Engineer: The target is a DUF3179 domain-containing protein from Chloroflexota: MNLHPDTLVLDKRGSYGRDVYDGYYDNGSTGVIGESNKDRRLPKKELVMGMTVSGFAKAYPFSAISQESVINDHFAGEEVVITFDPTSESGAAFVRRLNGRNLTFEPAPGRAGVALMRDQETGSLWQVLTGQAVEGDLFGERLERLPSHYSFWFAWSDSHPQTELYGDATG

The starting design is a 69-residue minibinder: MSEKKKLFNEKFEELEEMLENGIPIDEELFKELKKLLKELDFEDDEEYIEYMEAKMEIMQSYTDFLYNQ

A model of the two together, with the target as the first chain:
């Protein structure tokens, strides 16, 4: 078995305009030799979900997101919630301020394979990947999504040397 | 190239076509890609990184698609 043109086939996606190329093909993501990952707070191949807000960066390890399922956080002046869907192994980030009120989320039992969370303020149920309220007093409301980027820790930390890391303060 | 890598690449191209054409993602296709990826053997770190980058692209594209529905 050898390295195959399959890598080249994956590169065909470049014309779609995704940030994957812009974020991954900097010096830190491809031509890395040896000592590129200097931030030892996580193993270099740990997967993280990274966000930038107002020039500040924060990474959330998927190991933490998957274990906690719903993380309420405050970052760069924003009230945020970080979510995880175990079926797709995917995470998302949203502003948890709605109609002038901060909502506090907790995991809720899923339905028909759809992961859910509940806000403590009204008891409404929300889909974790869309931020859509699907039951309760806030039915029909939708959280504002924050842009996020999935990355290896070595790539994220190289691109954002001053990044915060979720879990660092709890260690 | 192994038969499982060929099948993964075929399914990944299928997903990319669906995304380009605005076709709703069938959750079964996503599950097939995840299953195939777990079954692949990688020769070295470089190959592992390349396929994990494809996985991350799949995950991000799926969440983008869901949110924009």
């Amino acid at each position: 078995m050898n390295l195959h043109p399959d890598t080249l086939v994956l590169d065909k996606r470049g014309s779609y305009g995704r940030d994957v190329y812009d974020g991954y093909y900097d010096n830190g993501s491809t031509g890395v030799i040896g000592e590129s990952n200097k931030d030892r707070r996580l193993p270099k191949k740990e997967l993280v979900m990274g966000m930038t807000v107002s020039g500040f960066a924060k990474a959330y390890p998927f190991s933490a997101i998957s274990q906690e399922s719903v993380i309420n956080d405050h970052f760069a002046g924003e009230e945020v919630v970080i979510t995880f869907d175990p079926t797709s192994e995917s995470g998302a980030a949203f502003v948890r301020r709605l109609n002038g009120r901060n909502l506090t989320f907790e995991p809720a039992p899923g339905r028909a394979g759809v992961a859910l969370m509940r806000d403590q303020e009204t008891g409404s149920l929300w889909q974790v990947l869309t931020g859509q309220a699907v039951e309760g007093d806030l039915f029909g409301e939708r959280l504002e999504r924050l842009p996020s980027h999935y990355s290896f820790w070595f790539a994220w930390s190289d691109s954002h040397p001053q990044t915060e890391l979720y879990g660092d303060a709890t260690g | 190239m192994s038969e499982k890598k060929k099948l993964f690449n075929e399914k990944f191209e299928e997903l990319e076509e669906m995304l380009e054409n605005g076709i709703p993602i069938d959750e079964e296709l996503f599950k097939e890609l995840k299953k195939l990826l777990k079954e692949l053997d990688f020769e070295d770190d470089e190959e592992y990184i390349e396929y994990m980058e494809a996985k991350m692209e799949i995950m991000q594209s799926y969440t983008d698609f869901l949110y924009n529905q």

Where does it sit?

Analyst: Mainly, its third helix lies across the target's strand residues Leu47, Tyr150 and Phe152 and reaches Leu129 in a loop, with salt bridges to target Lys45, Glu89 and Arg145. All structures and binding outcomes here are computed, not measured.

Engineer: Is Met1Asn beneficial, detrimental or neutral?

Analyst: Neutral, by prediction. The pose shifts, but neither residue at the binder's tip contacts the target steadily. The parent, our best design so far, stays.

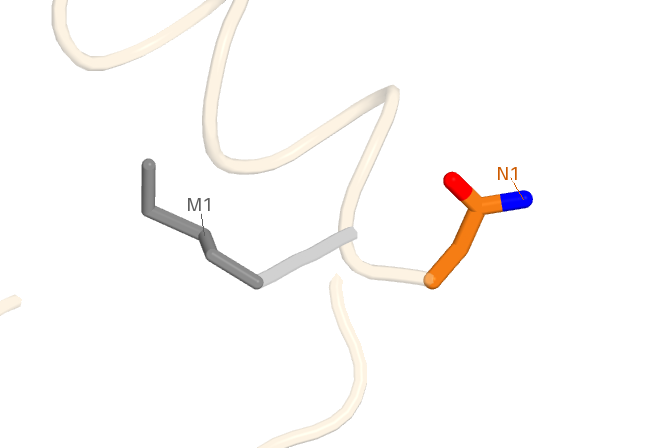
Met1Asn, with the old binder laid onto the new pose, shows the old side chain gray and the new orange, with no target residue (otherwise blue) in range. Throughout, dashed lines are the polar contacts of just the one model drawn; the text follows the consensus of the predictions, so the two can differ.

Engineer: True or false: Leu19Met changes binding very little.

Analyst: True, as modelled, so the parent stays. This first-helix position loses its backbone hydrogen bond to target Tyr16, and binder Lys34 and Gln60 lose theirs to target Thr87 and Tyr150, apparently at little cost.

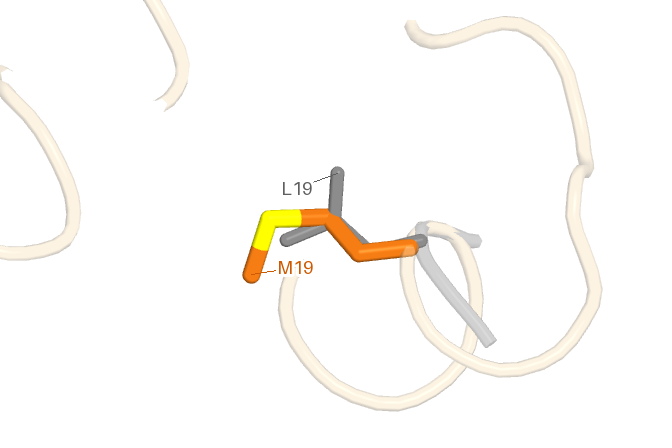
Leu19Met, with the old binder overlaid on the new pose and no target residue nearby.

Engineer: Evaluate Asp45Lys+Leu66Ile: better binder, worse or equivalent?

Analyst: Far worse in prediction, with no reliable pose. In the parent's third helix, Asp45 pairs with target Lys45 and Leu66 rests against target Leu129. Turning that salt bridge into repulsion is a plausible cause, though the edits aren't separated.

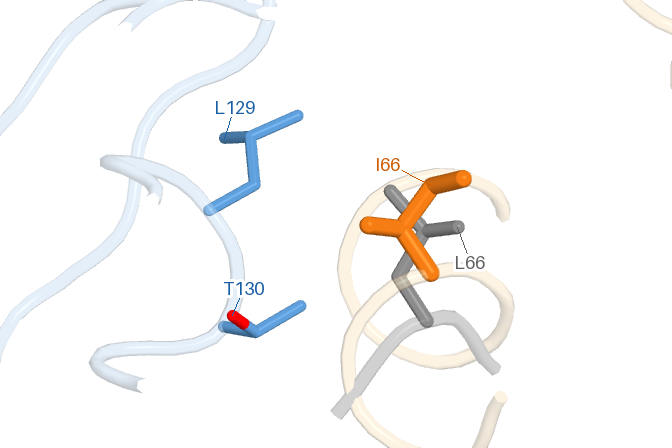
Leu66Ile beside target Leu129 and Thr130.

Engineer: Which label fits Lys5Val+Phe12Trp+Lys34His: beneficial, detrimental or neutral?

Analyst: Detrimental, as computed. Position 12 lets go of target Leu10. In the second helix, Lys34 meets target Glu89 and hydrogen-bonds to Thr87's backbone, whereas the shorter histidine only grazes Ser88. Either loss could matter; position 5 has no steady contact either way.

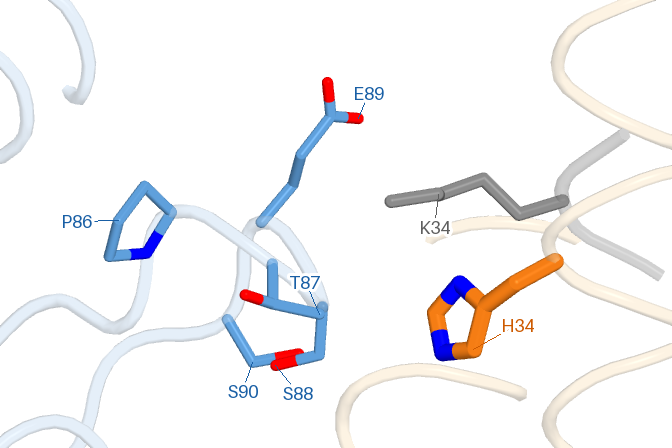
Lys34His near target Thr87, Ser88 and Glu89.

Engineer: True or false: Met56Phe+Met59Gln makes little difference.

Analyst: False; predicted binding improves, and this mutant becomes the parent. Midway along the third helix, Phe56 keeps methionine's contacts with target Leu47, Tyr150, Ser151 and Phe152, perhaps filling that largely hydrophobic patch better. Gln59 stays against target Tyr150 but trades Phe62 and Ser90 for a hydrogen bond to Glu89's backbone. Neither edit can be credited alone.

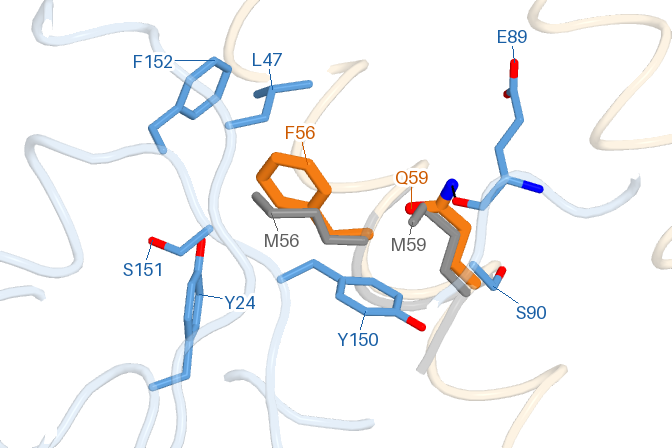
Met56Phe+Met59Gln among target Leu47, Glu89, Tyr150 and Phe152.

Engineer: Is Glu10Phe+Glu53Phe+Phe56Tyr better, worse or equivalent?

Analyst: It is predicted to be far worse. Tyr56 keeps the same neighbours, position 10 has no steady contact, and position 53 exchanges a hydrogen bond to target Tyr25 for contacts with Tyr21, Tyr24 and Phe152. Burying tyrosine's hydroxyl may be costly, but the contacts don't settle the cause.

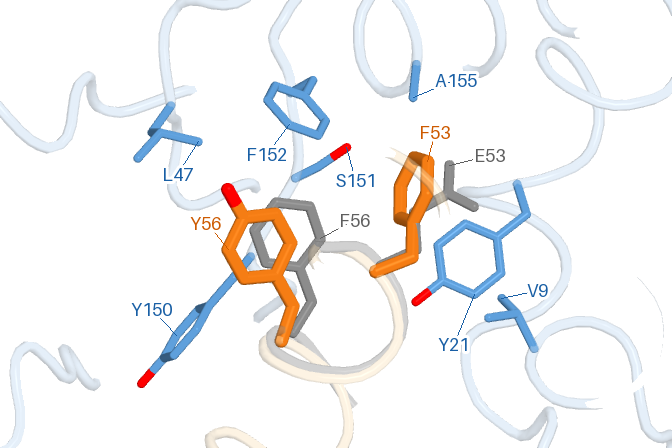
Phe56Tyr and Glu53Phe with target Tyr21, Leu47, Tyr150 and Phe152.

Engineer: Choose a label for Glu50His+Phe56Ile.

Analyst: Strongly detrimental, in the model. Ile56 retains only target Tyr150, while binder Ile49 and Met52 lose target Phe154 and Leu47. Position 50 has no steady contact before or after, so the likelier cause is a small, branched side chain replacing the ring.

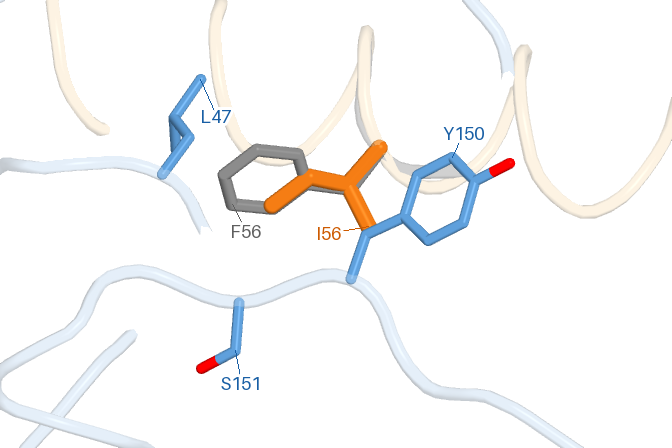
Phe56Ile by target Leu47, Tyr150 and Ser151, with the old binder laid onto the new pose.

Engineer: True or false: Glu10Leu leaves binding much as it is.

Analyst: False; predicted binding deteriorates. The pose shifts, but neither residue at this first-helix position touches the target steadily, so the contacts leave the drop unexplained.

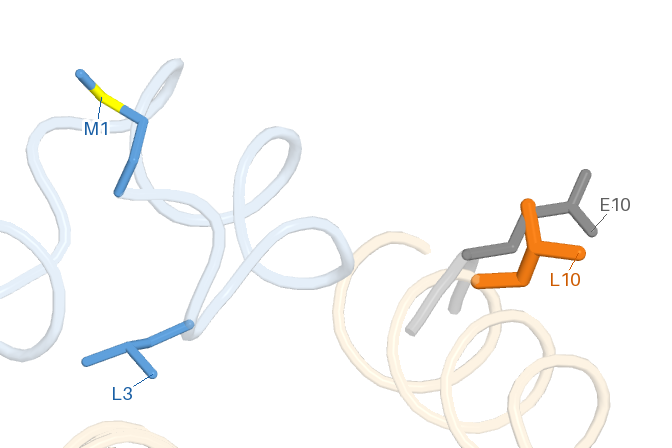
Glu10Leu with target Met1 and Leu3.

Engineer: How does Glu10Val+Glu16Lys+Met52Ser compare with the parent?

Analyst: A far worse binder, by prediction. Position 16 loses faint contacts with target Lys12 and Ser15, and Ser52 keeps target Phe152 but loses Leu47. Serine may be too short to span both. Val10 has no steady contact, though removing Glu10 could again contribute.

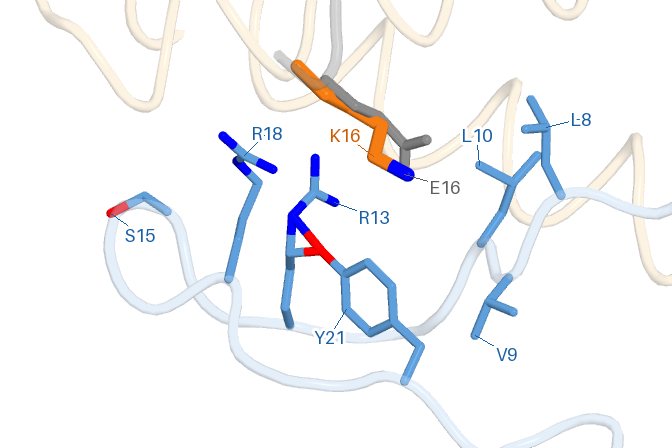
Glu16Lys near target Arg13, Ser15 and Arg18.

Engineer: Phe56Ile+Thr63Val: beneficial, detrimental or neutral?

Analyst: Detrimental, as modelled. Ile56 touches target Leu47 and Tyr150 but misses Ser151 and Phe152, again suggesting that isoleucine covers too little. Further along the helix, Val63 meets target Leu129, and Thr63's backbone hydrogen bond to target Arg145 is gone.

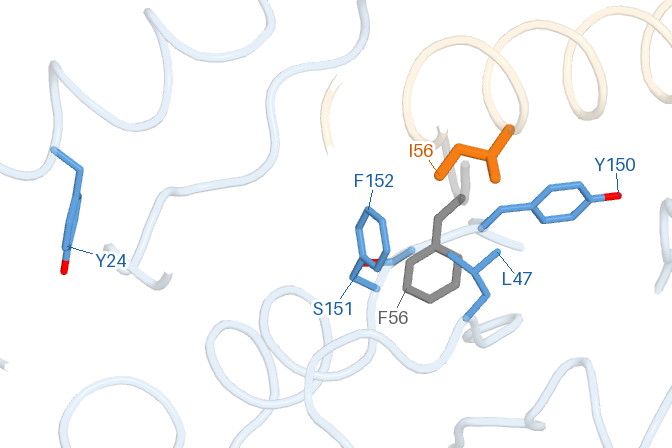
Phe56Ile with target Leu47, Tyr150, Ser151 and Phe152.

Engineer: True or false: Phe12Tyr+Glu16Met+Met52Gln hardly affects binding.

Analyst: False; computed binding improves, making this the new parent. Gln52, similar in length to methionine, still spans target Leu47 and Phe152. Positions 12 and 16 go from grazing the target's Lys12 loop to having no steady contact. The pose shifts, and the contacts don't explain the gain.

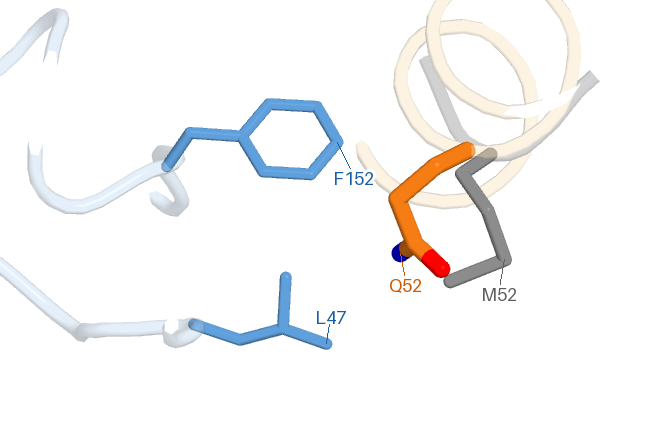
Met52Gln beside target Leu47 and Phe152.

Engineer: Evaluate Gln52Asn+Phe56Trp.

Analyst: Far worse binding is expected. The shorter Asn52 loses target Leu47, as serine does. Trp56 keeps phenylalanine's partners, but its bulk may fit them poorly. Either edit, or both, could be responsible.

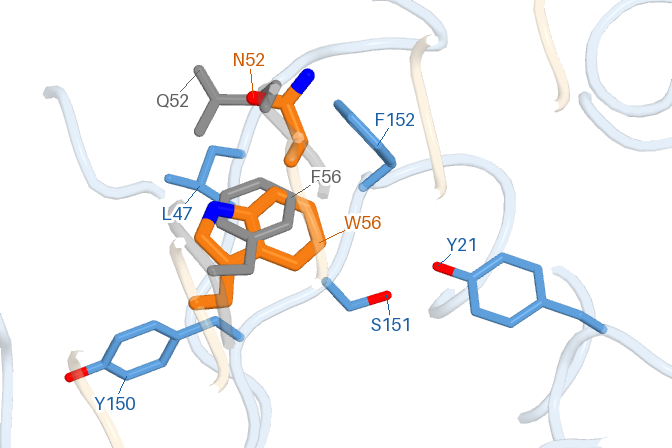
Gln52Asn+Phe56Trp among target Leu47, Tyr150 and Phe152.

Engineer: What label does Gln60Pro+Leu66Asn get?

Analyst: Strongly detrimental in prediction, and the binder's placement is uncertain. The parent's Gln60 hydrogen-bonds to target Ser148's backbone and lies against Tyr150, while binder Leu66 covers target Leu129. Proline probably disrupts the third helix, and polar asparagine is a poor partner for leucine.

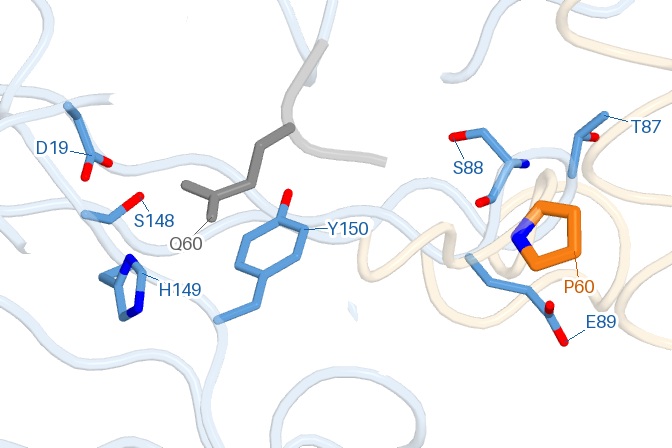
Gln60Pro, laid onto the parent's pose, near target Ser148, His149 and Tyr150.

Engineer: True or false: Gln52Met changes binding very little.

Analyst: False; modelled binding improves, and this reversion is carried forward. Both residues touch target Leu47 and Phe152, but nonpolar methionine presumably suits them better. Binder Glu27 and Phe30 also gain contacts on the target's Thr87 loop, though binder Lys34 loses its hydrogen bond there. The earlier gain thus appears to come from Phe12Tyr, Glu16Met or both.

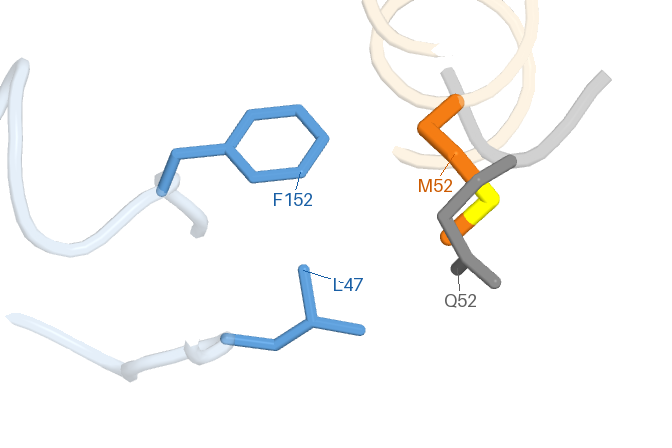
Gln52Met beside target Leu47 and Phe152.

Engineer: Is Glu13Arg better, worse or equivalent?

Analyst: Equivalent, as computed, so the parent stays. This first-helix position gives up a salt bridge with target Arg13 for packing and hydrogen bonds to the backbone of target Pro5 and Asp6, seemingly an even trade.

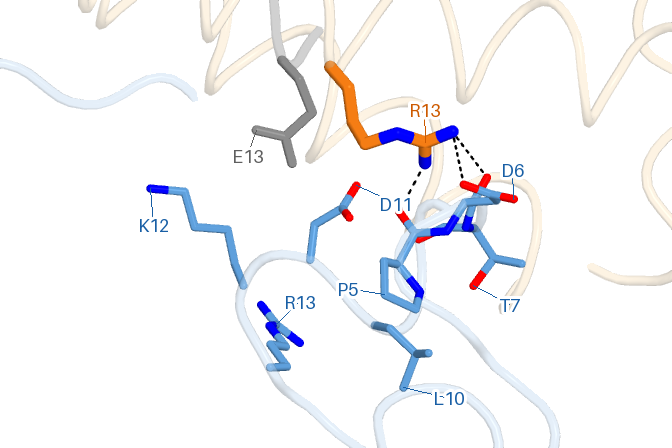
Glu13Arg with target Pro5, Asp6 and Arg13.

Engineer: Is Glu47Lys beneficial, detrimental or neutral?

Analyst: Detrimental, by prediction. Glu47, early in the third helix, has no steady contact, whereas lysine hydrogen-bonds to target Asp6's backbone, and binder Glu50 and Tyr51 pick up target Leu8. These gains don't explain the decline; added contacts need not mean a better design.

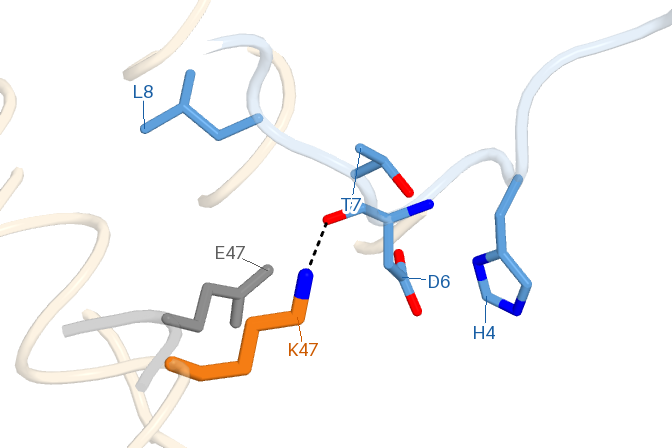
Glu47Lys near target His4, Asp6, Thr7 and Leu8.

Engineer: Which design is best overall?

Analyst: The one carrying Phe12Tyr+Glu16Met+Met56Phe+Met59Gln, predicted to bind far better than the start, with a confidently modelled interface: MSEKKKLFNEKYEELMEMLENGIPIDEELFKELKKLLKELDFEDDEEYIEYMEAKFEIQQSYTDFLYNQ

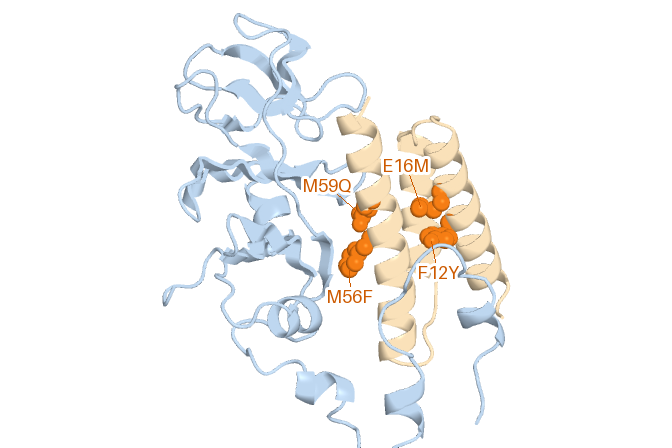
The final complex, with the target pale blue, the binder pale orange and side chains that differ from the start as orange spheres.

Engineer: What does this target want from a binder?

Analyst: The predictions favor an unbroken third helix with a hydrophobic centre: Phe56 against target Leu47, Tyr150 and Phe152, and a long, nonpolar Met52 beside it. Binder Gln59 and Gln60 supply hydrogen bonds to the target's backbone, Leu66 covers target Leu129, and Tyr67 lies against target Phe94 and Arg142. Around these, binder Asp45, Lys55 and Asp64 pair with target Lys45, Glu89 and Arg145. In the first helix, Tyr12 and Met16 are favored as a pair, and both rest against target Arg13 in the final model.

The predictions disfavor Glu10Leu and Glu47Lys individually. On the less direct evidence of combined edits, they also argue against short polar residues at 52, isoleucine, tyrosine or tryptophan at 56, charge reversal at 45, and proline within the binding helix.